# Fitting a nanobody to a cupin protein

The nanobody in this study covered a mixed surface on a cupin domain-containing protein from Methanomicrobia. On one side, an acidic loop led into a strand bearing a lysine. On the other lay a proline-rich stretch containing a histidine and a glutamate.

Target sequence: MVDLIDHFDIQGRIEYDENAPVKHDLLKTEWFNAVLVCLEAGQEIPPHPEPYAVLFIVLDGEGTITVGIERYDVTPTHVIFAPQGSVRGIAPRTRMSILGIQQPH

Starting nanobody: EVQLVESGGGLVRAGGSLRLSCAASLRTDSSSQIYYGWFRQDPGKEREFVAAIPRDDDETSYPDSVKGRFTISKDNARNAVYLQMNNLKPEDTAVYYCAVYMDDDDVSILYFYWGQGTQVTVSS

The two are predicted to dock like this:
């Protein structure tokens, strides 16, 4: 595996699995982490708490992102912020790819 | 391999208490950040988060609907997770599921692992 440098194309990293969502760790730094989450239609990540904050950026597909008790219908270019410690979940209606910028952890 | 078995459900009057138990058999070693959780579900509805605790830390989480009434705890020596439910209300009636989920930098597949569920019924 080649180490990440200062640039890459996310499109080449998109991968789906028929049984479960796929997470790719794109970049880890002392200031943030970047992950790519790829979900087939109906492959939910249930609303659950995590200790880190995350910024979700929808790259492709449609569905719902939950933060706390709020549900947001999202399409590409929507940005949803989940504060540290908050409940967050993803319910894809179509195949989705989502970039997550996370607090380091 | 992860196996989860819930117990302790039952019928209780409003204002009563129940303690749920979950026997958690984890074959993976301690290299991952592992969370224990309790979720509940009414028929035809989505599972609702109820409580969470990390296996290797003590920072608990609860939604406002149960905060102050429910307490999650763990016993790592016994691979057990508990939910103490006090001041129960009819709205707490649901099937309760024990869950395990992981936050691991090397994991390319995201799974939640679930038990079979235990019924809690709170009568007026």

All structures and binding outcomes here were computed predictions, not measurements. Each variant was made from, and compared with, the best design up to that point, called the parent sequence. Residues are numbered sequentially along each chain, not by an antibody scheme, and substitutions are always in the nanobody.

## 1. Tyr101→Phe

Tyr101, in CDR3, rested against target His48 and hydrogen-bonded to the backbone of target Pro49. Removing its hydroxyl was expected to hurt, and the parent sequence was kept. The variant could not be placed confidently on the target, which left the reason uncertain.

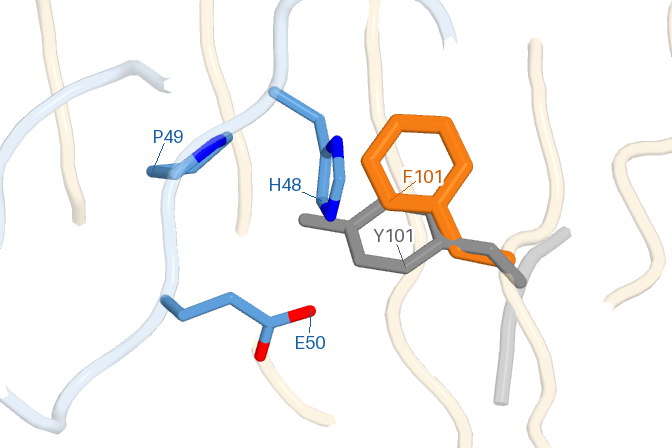
Tyr101→Phe beside target His48, Pro49 and Glu50, with the old side chain in gray, the new one in orange and target residues in blue. In every panel, a dashed line is a polar contact in that particular model; some don't hold up in repeat predictions, and the text doesn't count them.

## 2. Ile109→Arg

Ile109, also in CDR3, lay against target Asp17. Arginine brought a predicted gain and entered the parent sequence.

Arg109 formed salt bridges with target Glu15 and Asp17 while packing against Asp17, Ala20 and Val22. A long side chain with a positive tip probably suited this acidic loop better than a purely hydrophobic one. Elsewhere, nanobody Phe39 and Leu110 gained packing, and some hydrogen bonds disappeared, including that from Tyr101 to target Pro49.

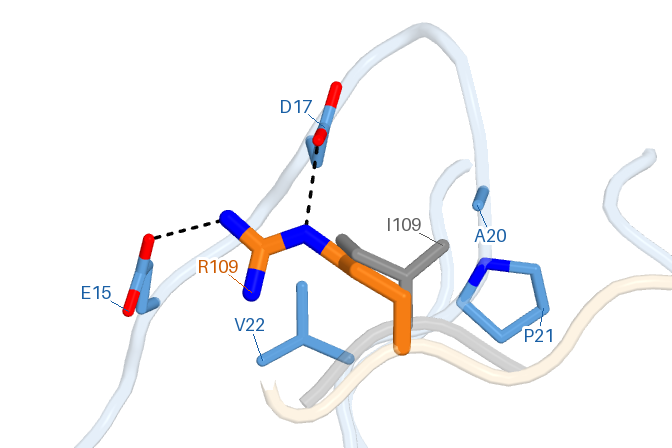
Ile109→Arg with target Glu15, Asp17, Ala20 and Val22.

## 3. Tyr35→Trp/Arg109→Asn

Tyr35, in CDR1, only grazed target Pro49, Glu50 and Pro51, while Arg109 engaged the acidic loop. This variant scored far below the parent sequence. Trp35 settled against target Pro51, and Asn109 hydrogen-bonded to target Asp17 and touched Ala20. Losing the arginine's salt bridges was a likely cost, although the tryptophan may have contributed.

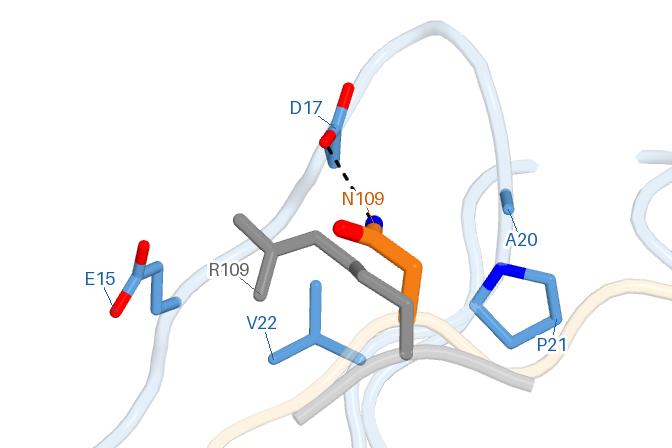
Arg109→Asn with target Glu15, Asp17 and Ala20.

## 4. Arg109→Tyr

Arg109, the partner of target Glu15 and Asp17, was next replaced alone. The result was a predicted loss, so arginine stayed. Tyrosine preserved the packing against target Asp17, Ala20 and Val22 but made no salt bridges, suggesting that charge mattered beyond simply covering the loop.

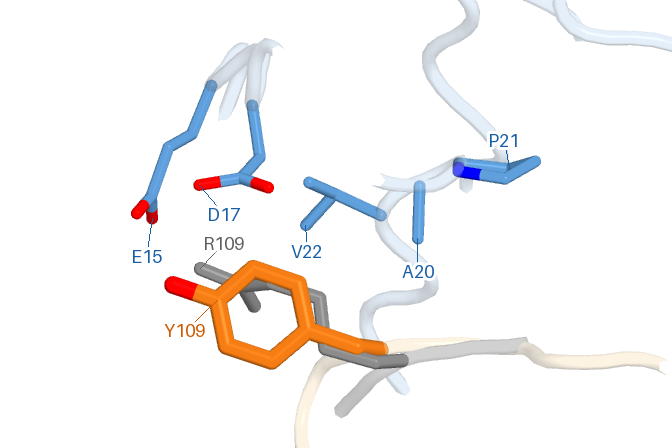
Arg109→Tyr with target Glu15, Asp17, Ala20 and Val22.

## 5. Ser108→Gln

In CDR3, Ser108 made a backbone-to-backbone hydrogen bond with target Lys23. Glutamine scored about level with the parent sequence and was not adopted. It kept that bond, which needs no particular side chain, and added one to target His24 without evident benefit.

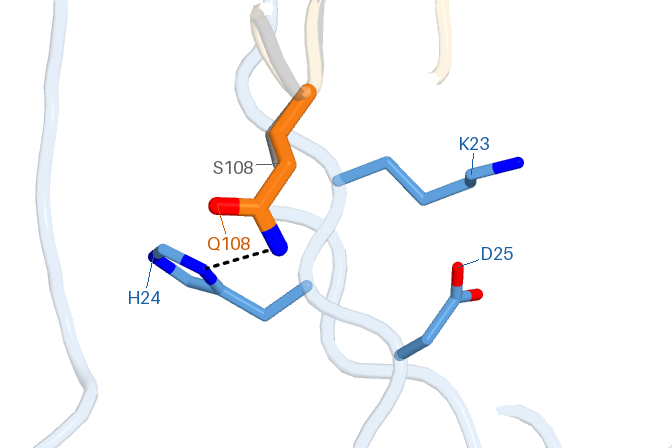
Ser108→Gln with target Lys23, His24 and Asp25.

## 6. Tyr101→His/Arg109→Tyr/Tyr111→Gln

These CDR3 residues contacted the target's His48, acidic loop and Ala20, respectively. Replacing them together produced a large predicted loss. No reliable binding arrangement emerged. Tyr109 had already been unfavorable alone, so the other substitutions probably added to the cost, in unknown shares.

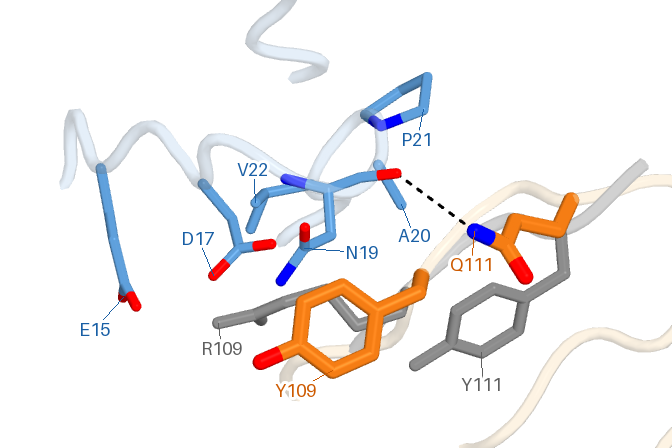
Arg109→Tyr/Tyr111→Gln with target Glu15, Asp17, Asn19 and Ala20.

## 7. Gln33→Arg/Pro54→Trp/Asp105→Ser

Neither Gln33 in CDR1 nor Pro54 in CDR2 touched the target consistently, and Asp105 in CDR3 sat near the similarly charged target Asp25. The combination scored above the parent sequence, and all three substitutions were carried forward.

Arg33 formed a salt bridge with target Glu50, while Trp54 and Ser105 had no persistent contacts. The new charge pair or relief from repulsion could explain the gain, but this variant did not separate the effects.

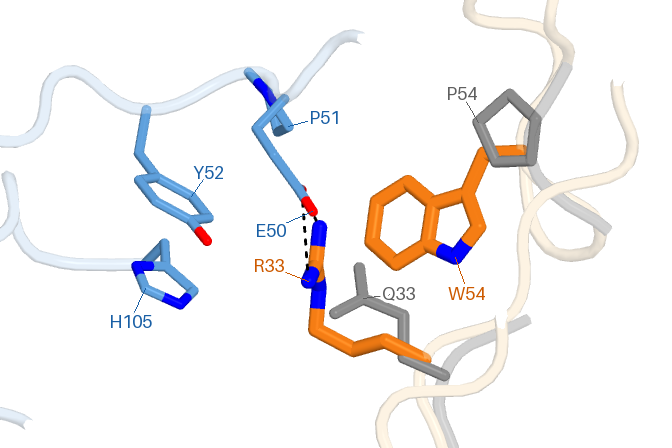
Gln33→Arg/Pro54→Trp with target Glu50, Pro51, Tyr52 and His105.

## 8. Arg33→Trp/Tyr35→Lys

Arg33 paired with target Glu50, and Tyr35 brushed target Pro49. Changing both was expected to hurt, and neither change was kept. Trp33 found no regular partner, Lys35 took over the salt bridge, and nanobody Phe112 lost contact with target His48. Pairing with Glu50 was apparently not enough in itself, and the surrounding geometry may have mattered too.

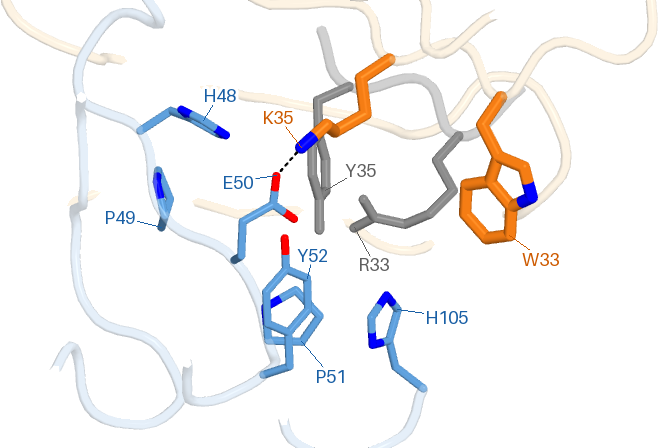
Arg33→Trp/Tyr35→Lys with target His48, Pro49, Glu50 and Pro51.

## 9. Glu59→Pro/Ser61→Gly/Leu110→Gln

In CDR2, Glu59 had no lasting target contact and Ser61 touched target Pro49. Leu110, in CDR3, nestled among target Pro21, Lys23 and Ile45, with a backbone hydrogen bond to Pro21. The variant scored below the parent sequence.

Gln110 retained the backbone bond and the Lys23 contact but stopped packing against Pro21 and Ile45. Neither Pro59 nor Gly61 engaged the target. A polar side chain plausibly fitted the leucine's hydrophobic niche less well, though proline and glycine could also have disturbed CDR2.

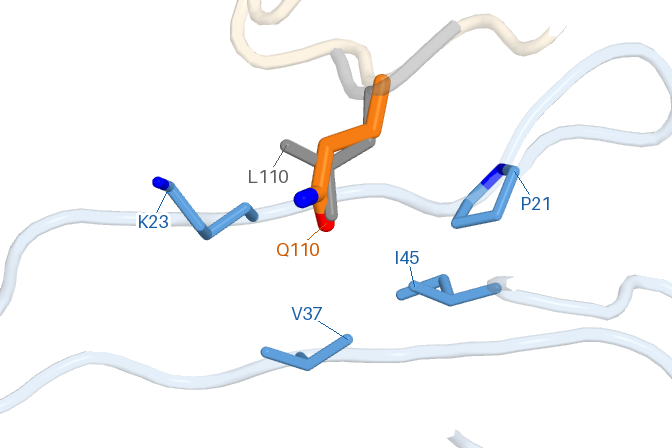
Leu110→Gln with target Pro21, Lys23, Val37 and Ile45.

## 10. Arg33→Leu/Tyr101→Lys/Arg109→Gly

The arginines paired with the target's Glu50 and acidic loop, while Tyr101 now only skimmed target His48 and Glu50. A large predicted loss followed their replacement.

Lys101 bridged to target Glu50, but Leu33 and Gly109 made no stable contacts and the nanobody shifted. Its backbone bonds to target Pro21 and Lys23 vanished, as did the salt bridge from nanobody Asp103 to Lys23. Removing the arginines may have loosened the anchoring that aligned CDR3.

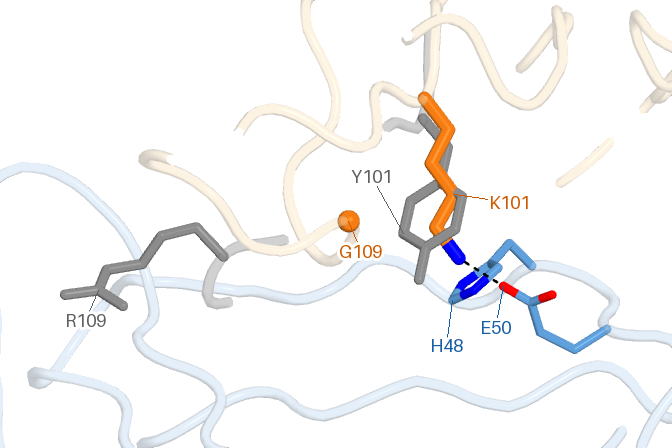
Tyr101→Lys/Arg109→Gly with target His48 and Glu50, the old nanobody overlaid on the new pose.

## 11. Ser108→Asp/Arg109→Tyr

Ser108 held the backbone of target Lys23, next to Arg109 on the acidic loop. This pair of substitutions was expected to hurt badly. Asp108 kept the backbone bond, packed against Lys23 and hydrogen-bonded to target His24, while Tyr109 touched target Asp17 and Val22 without salt bridges. Adding negative charge near an acidic loop may have compounded the loss of arginine.

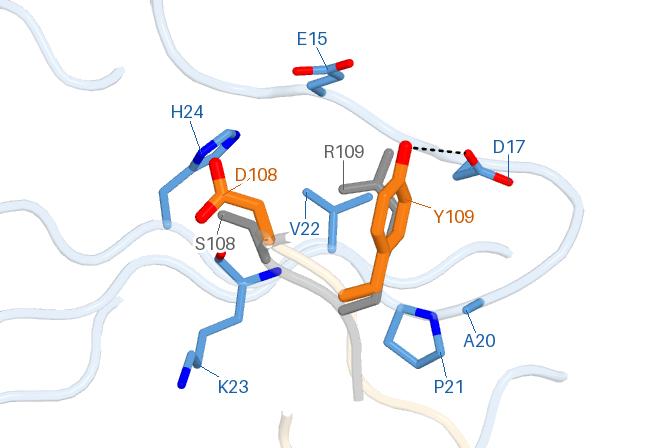
Ser108→Asp/Arg109→Tyr with target Glu15, Asp17, Lys23 and His24.

## 12. Tyr35→Val/Phe112→Trp

Tyr35 made glancing contact with target Pro49, and Phe112 in CDR3 lay against target Pro46 and His48. Predicted binding was essentially unchanged, and the parent sequence stood. Val35 did not engage the target, while Trp112 kept the phenylalanine's partners, suggesting room for either aromatic side chain.

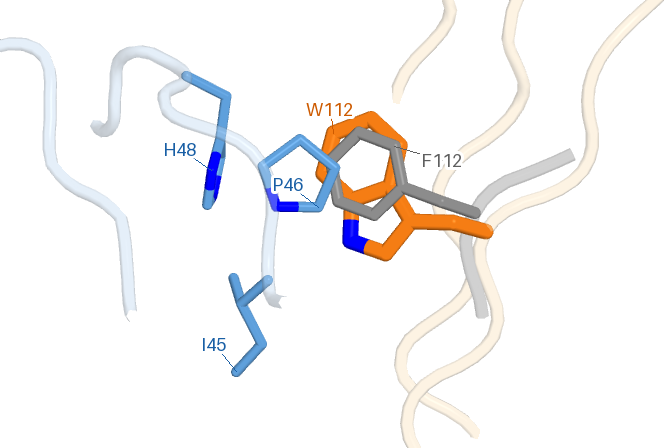
Phe112→Trp with target Ile45, Pro46 and His48.

## 13. Thr28→Val/Tyr35→Gln

Within CDR1, Thr28 had no regular target partner and Tyr35 scarcely reached target Pro49. These substitutions were expected to help, and both joined the parent sequence.

Gln35 packed against Pro49 and hydrogen-bonded to its backbone. A flexible amide may reach that backbone more readily than a bulky ring. Val28 made no consistent contact, but an indirect contribution could not be excluded.

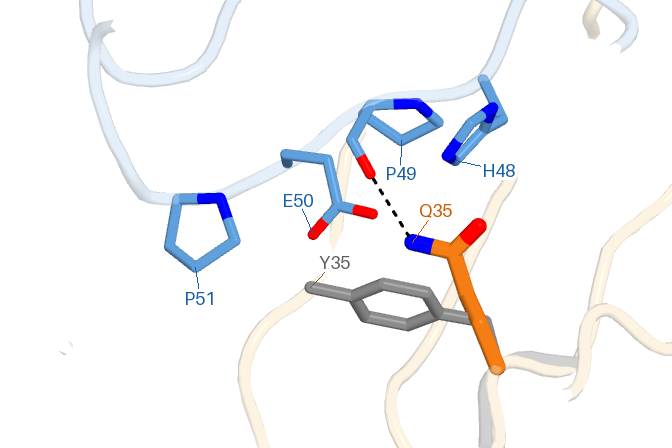
Tyr35→Gln with target His48, Pro49, Glu50 and Pro51.

## 14. Arg55→Lys/Ser108→Gln

Arg55, in CDR2, lacked a stable target contact, and Ser108 still bonded to the backbone of target Lys23. The variant scored on a par with the parent sequence and was set aside. Lys55 remained unengaged, while Gln108 kept the backbone bond and again reached target His24.

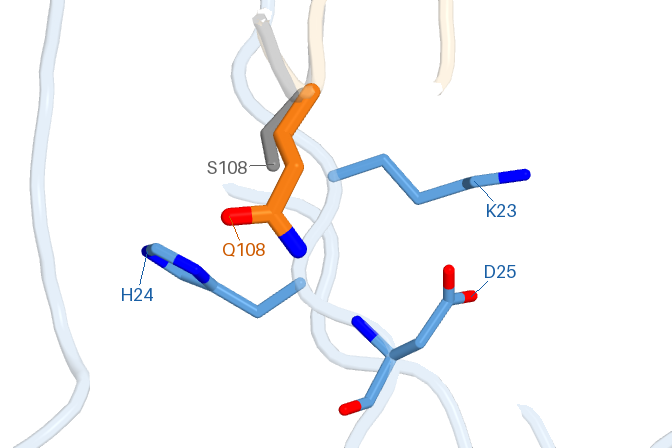
Ser108→Gln beside target Lys23, His24 and Asp25.

## 15. Ser108→Gln

Ser108, the backbone partner of target Lys23, was then changed alone in the same parent sequence. There was no appreciable predicted change, so serine remained. This time glutamine made only the backbone bond, supporting the idea that this position worked through its main chain.

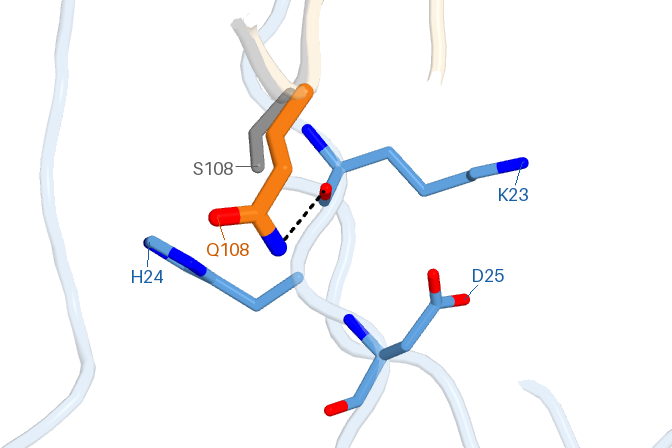
Ser108→Gln and the neighboring target residues Lys23, His24 and Asp25.

## 16. Arg33→His/Asp103→Glu/Arg109→Asn

Each original residue formed salt bridges with the target: Arg33 with Glu50, Asp103 with Lys23, and Arg109 with Glu15 and Asp17. The variant scored far below the parent sequence.

His33 lost hold of Glu50, and Asn109 offered only a hydrogen bond to Asp17 and contact with target Ala20. Glu103 kept its salt bridge but lay close to the negative Glu50. Poorer charge matching across the interface was the likely cause.

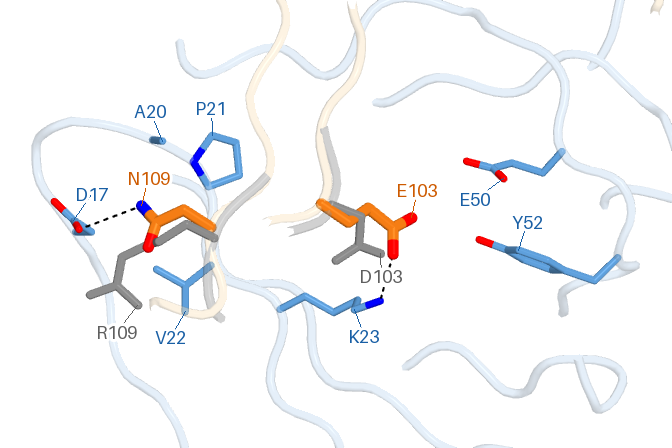
Asp103→Glu/Arg109→Asn with target Asp17, Ala20, Lys23 and Glu50.

## 17. Ser105→Asp

Ser105 had no persistent target contact, and this substitution restored the starting residue. The predicted effect was neutral, and serine was retained. Asp105 again sat near target Asp25, apparently at little cost. The gain in variant 7 therefore more likely came from Arg33, Trp54 or both.

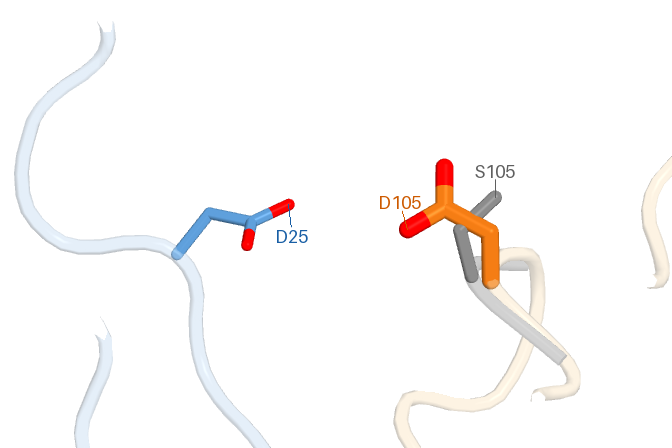
Ser105→Asp with target Asp25.

## What this target wants from a binder

The best design was variant 13, which scored far above the starting nanobody and had a confidently predicted interface. It carried Thr28→Val/Gln33→Arg/Tyr35→Gln/Pro54→Trp/Asp105→Ser/Ile109→Arg.

Final nanobody: EVQLVESGGGLVRAGGSLRLSCAASLRVDSSSRIQYGWFRQDPGKEREFVAAIWRDDDETSYPDSVKGRFTISKDNARNAVYLQMNNLKPEDTAVYYCAVYMDDSDVSRLYFYWGQGTQVTVSS

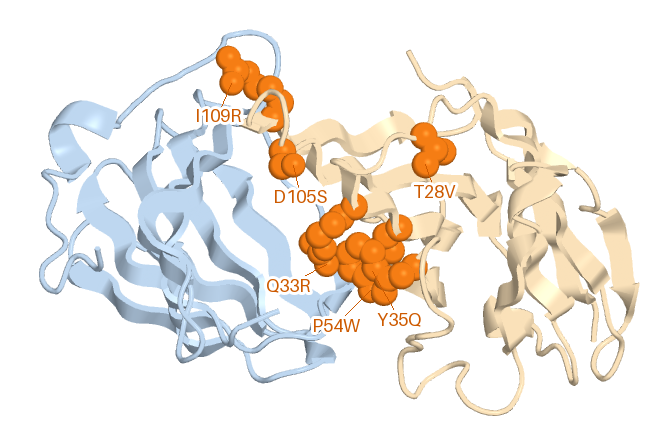
The final complex, with the target in pale blue, the nanobody in pale orange and side chains that differ from the start as orange spheres.

The predictions most clearly favored arginine at nanobody position 109, where it both paired with target Glu15 and Asp17 and packed against the loop. Beside it, positions 108 and 110 bonded to the backbone of target Lys23 and Pro21. Serine and glutamine served equally at 108, while the favored design kept a hydrophobic Leu110 and an acidic Asp103 facing target Lys23.

Along the proline-rich stretch, the predictions favored aromatic cover: Tyr101 on target His48, phenylalanine or tryptophan at 112 on target Pro46 and His48, and framework Phe49 and Trp114 on target Pro49 and Pro46. Arg33 paired with target Glu50, Gln35 bonded to the target's Pro49 backbone, and Trp54 ultimately lay against target Glu50 and Pro51, although none of these three was tested alone.

The predictions argued against removing the positive charge at 109, swapping Tyr101 for phenylalanine, and combinations that gave up Arg33 or made position 110 polar. Extra hydrogen bonding to target His24 brought no predicted benefit. Overall, they favored positive side chains reaching the acidic residues of this site, with backbone pairing and nonpolar packing left intact.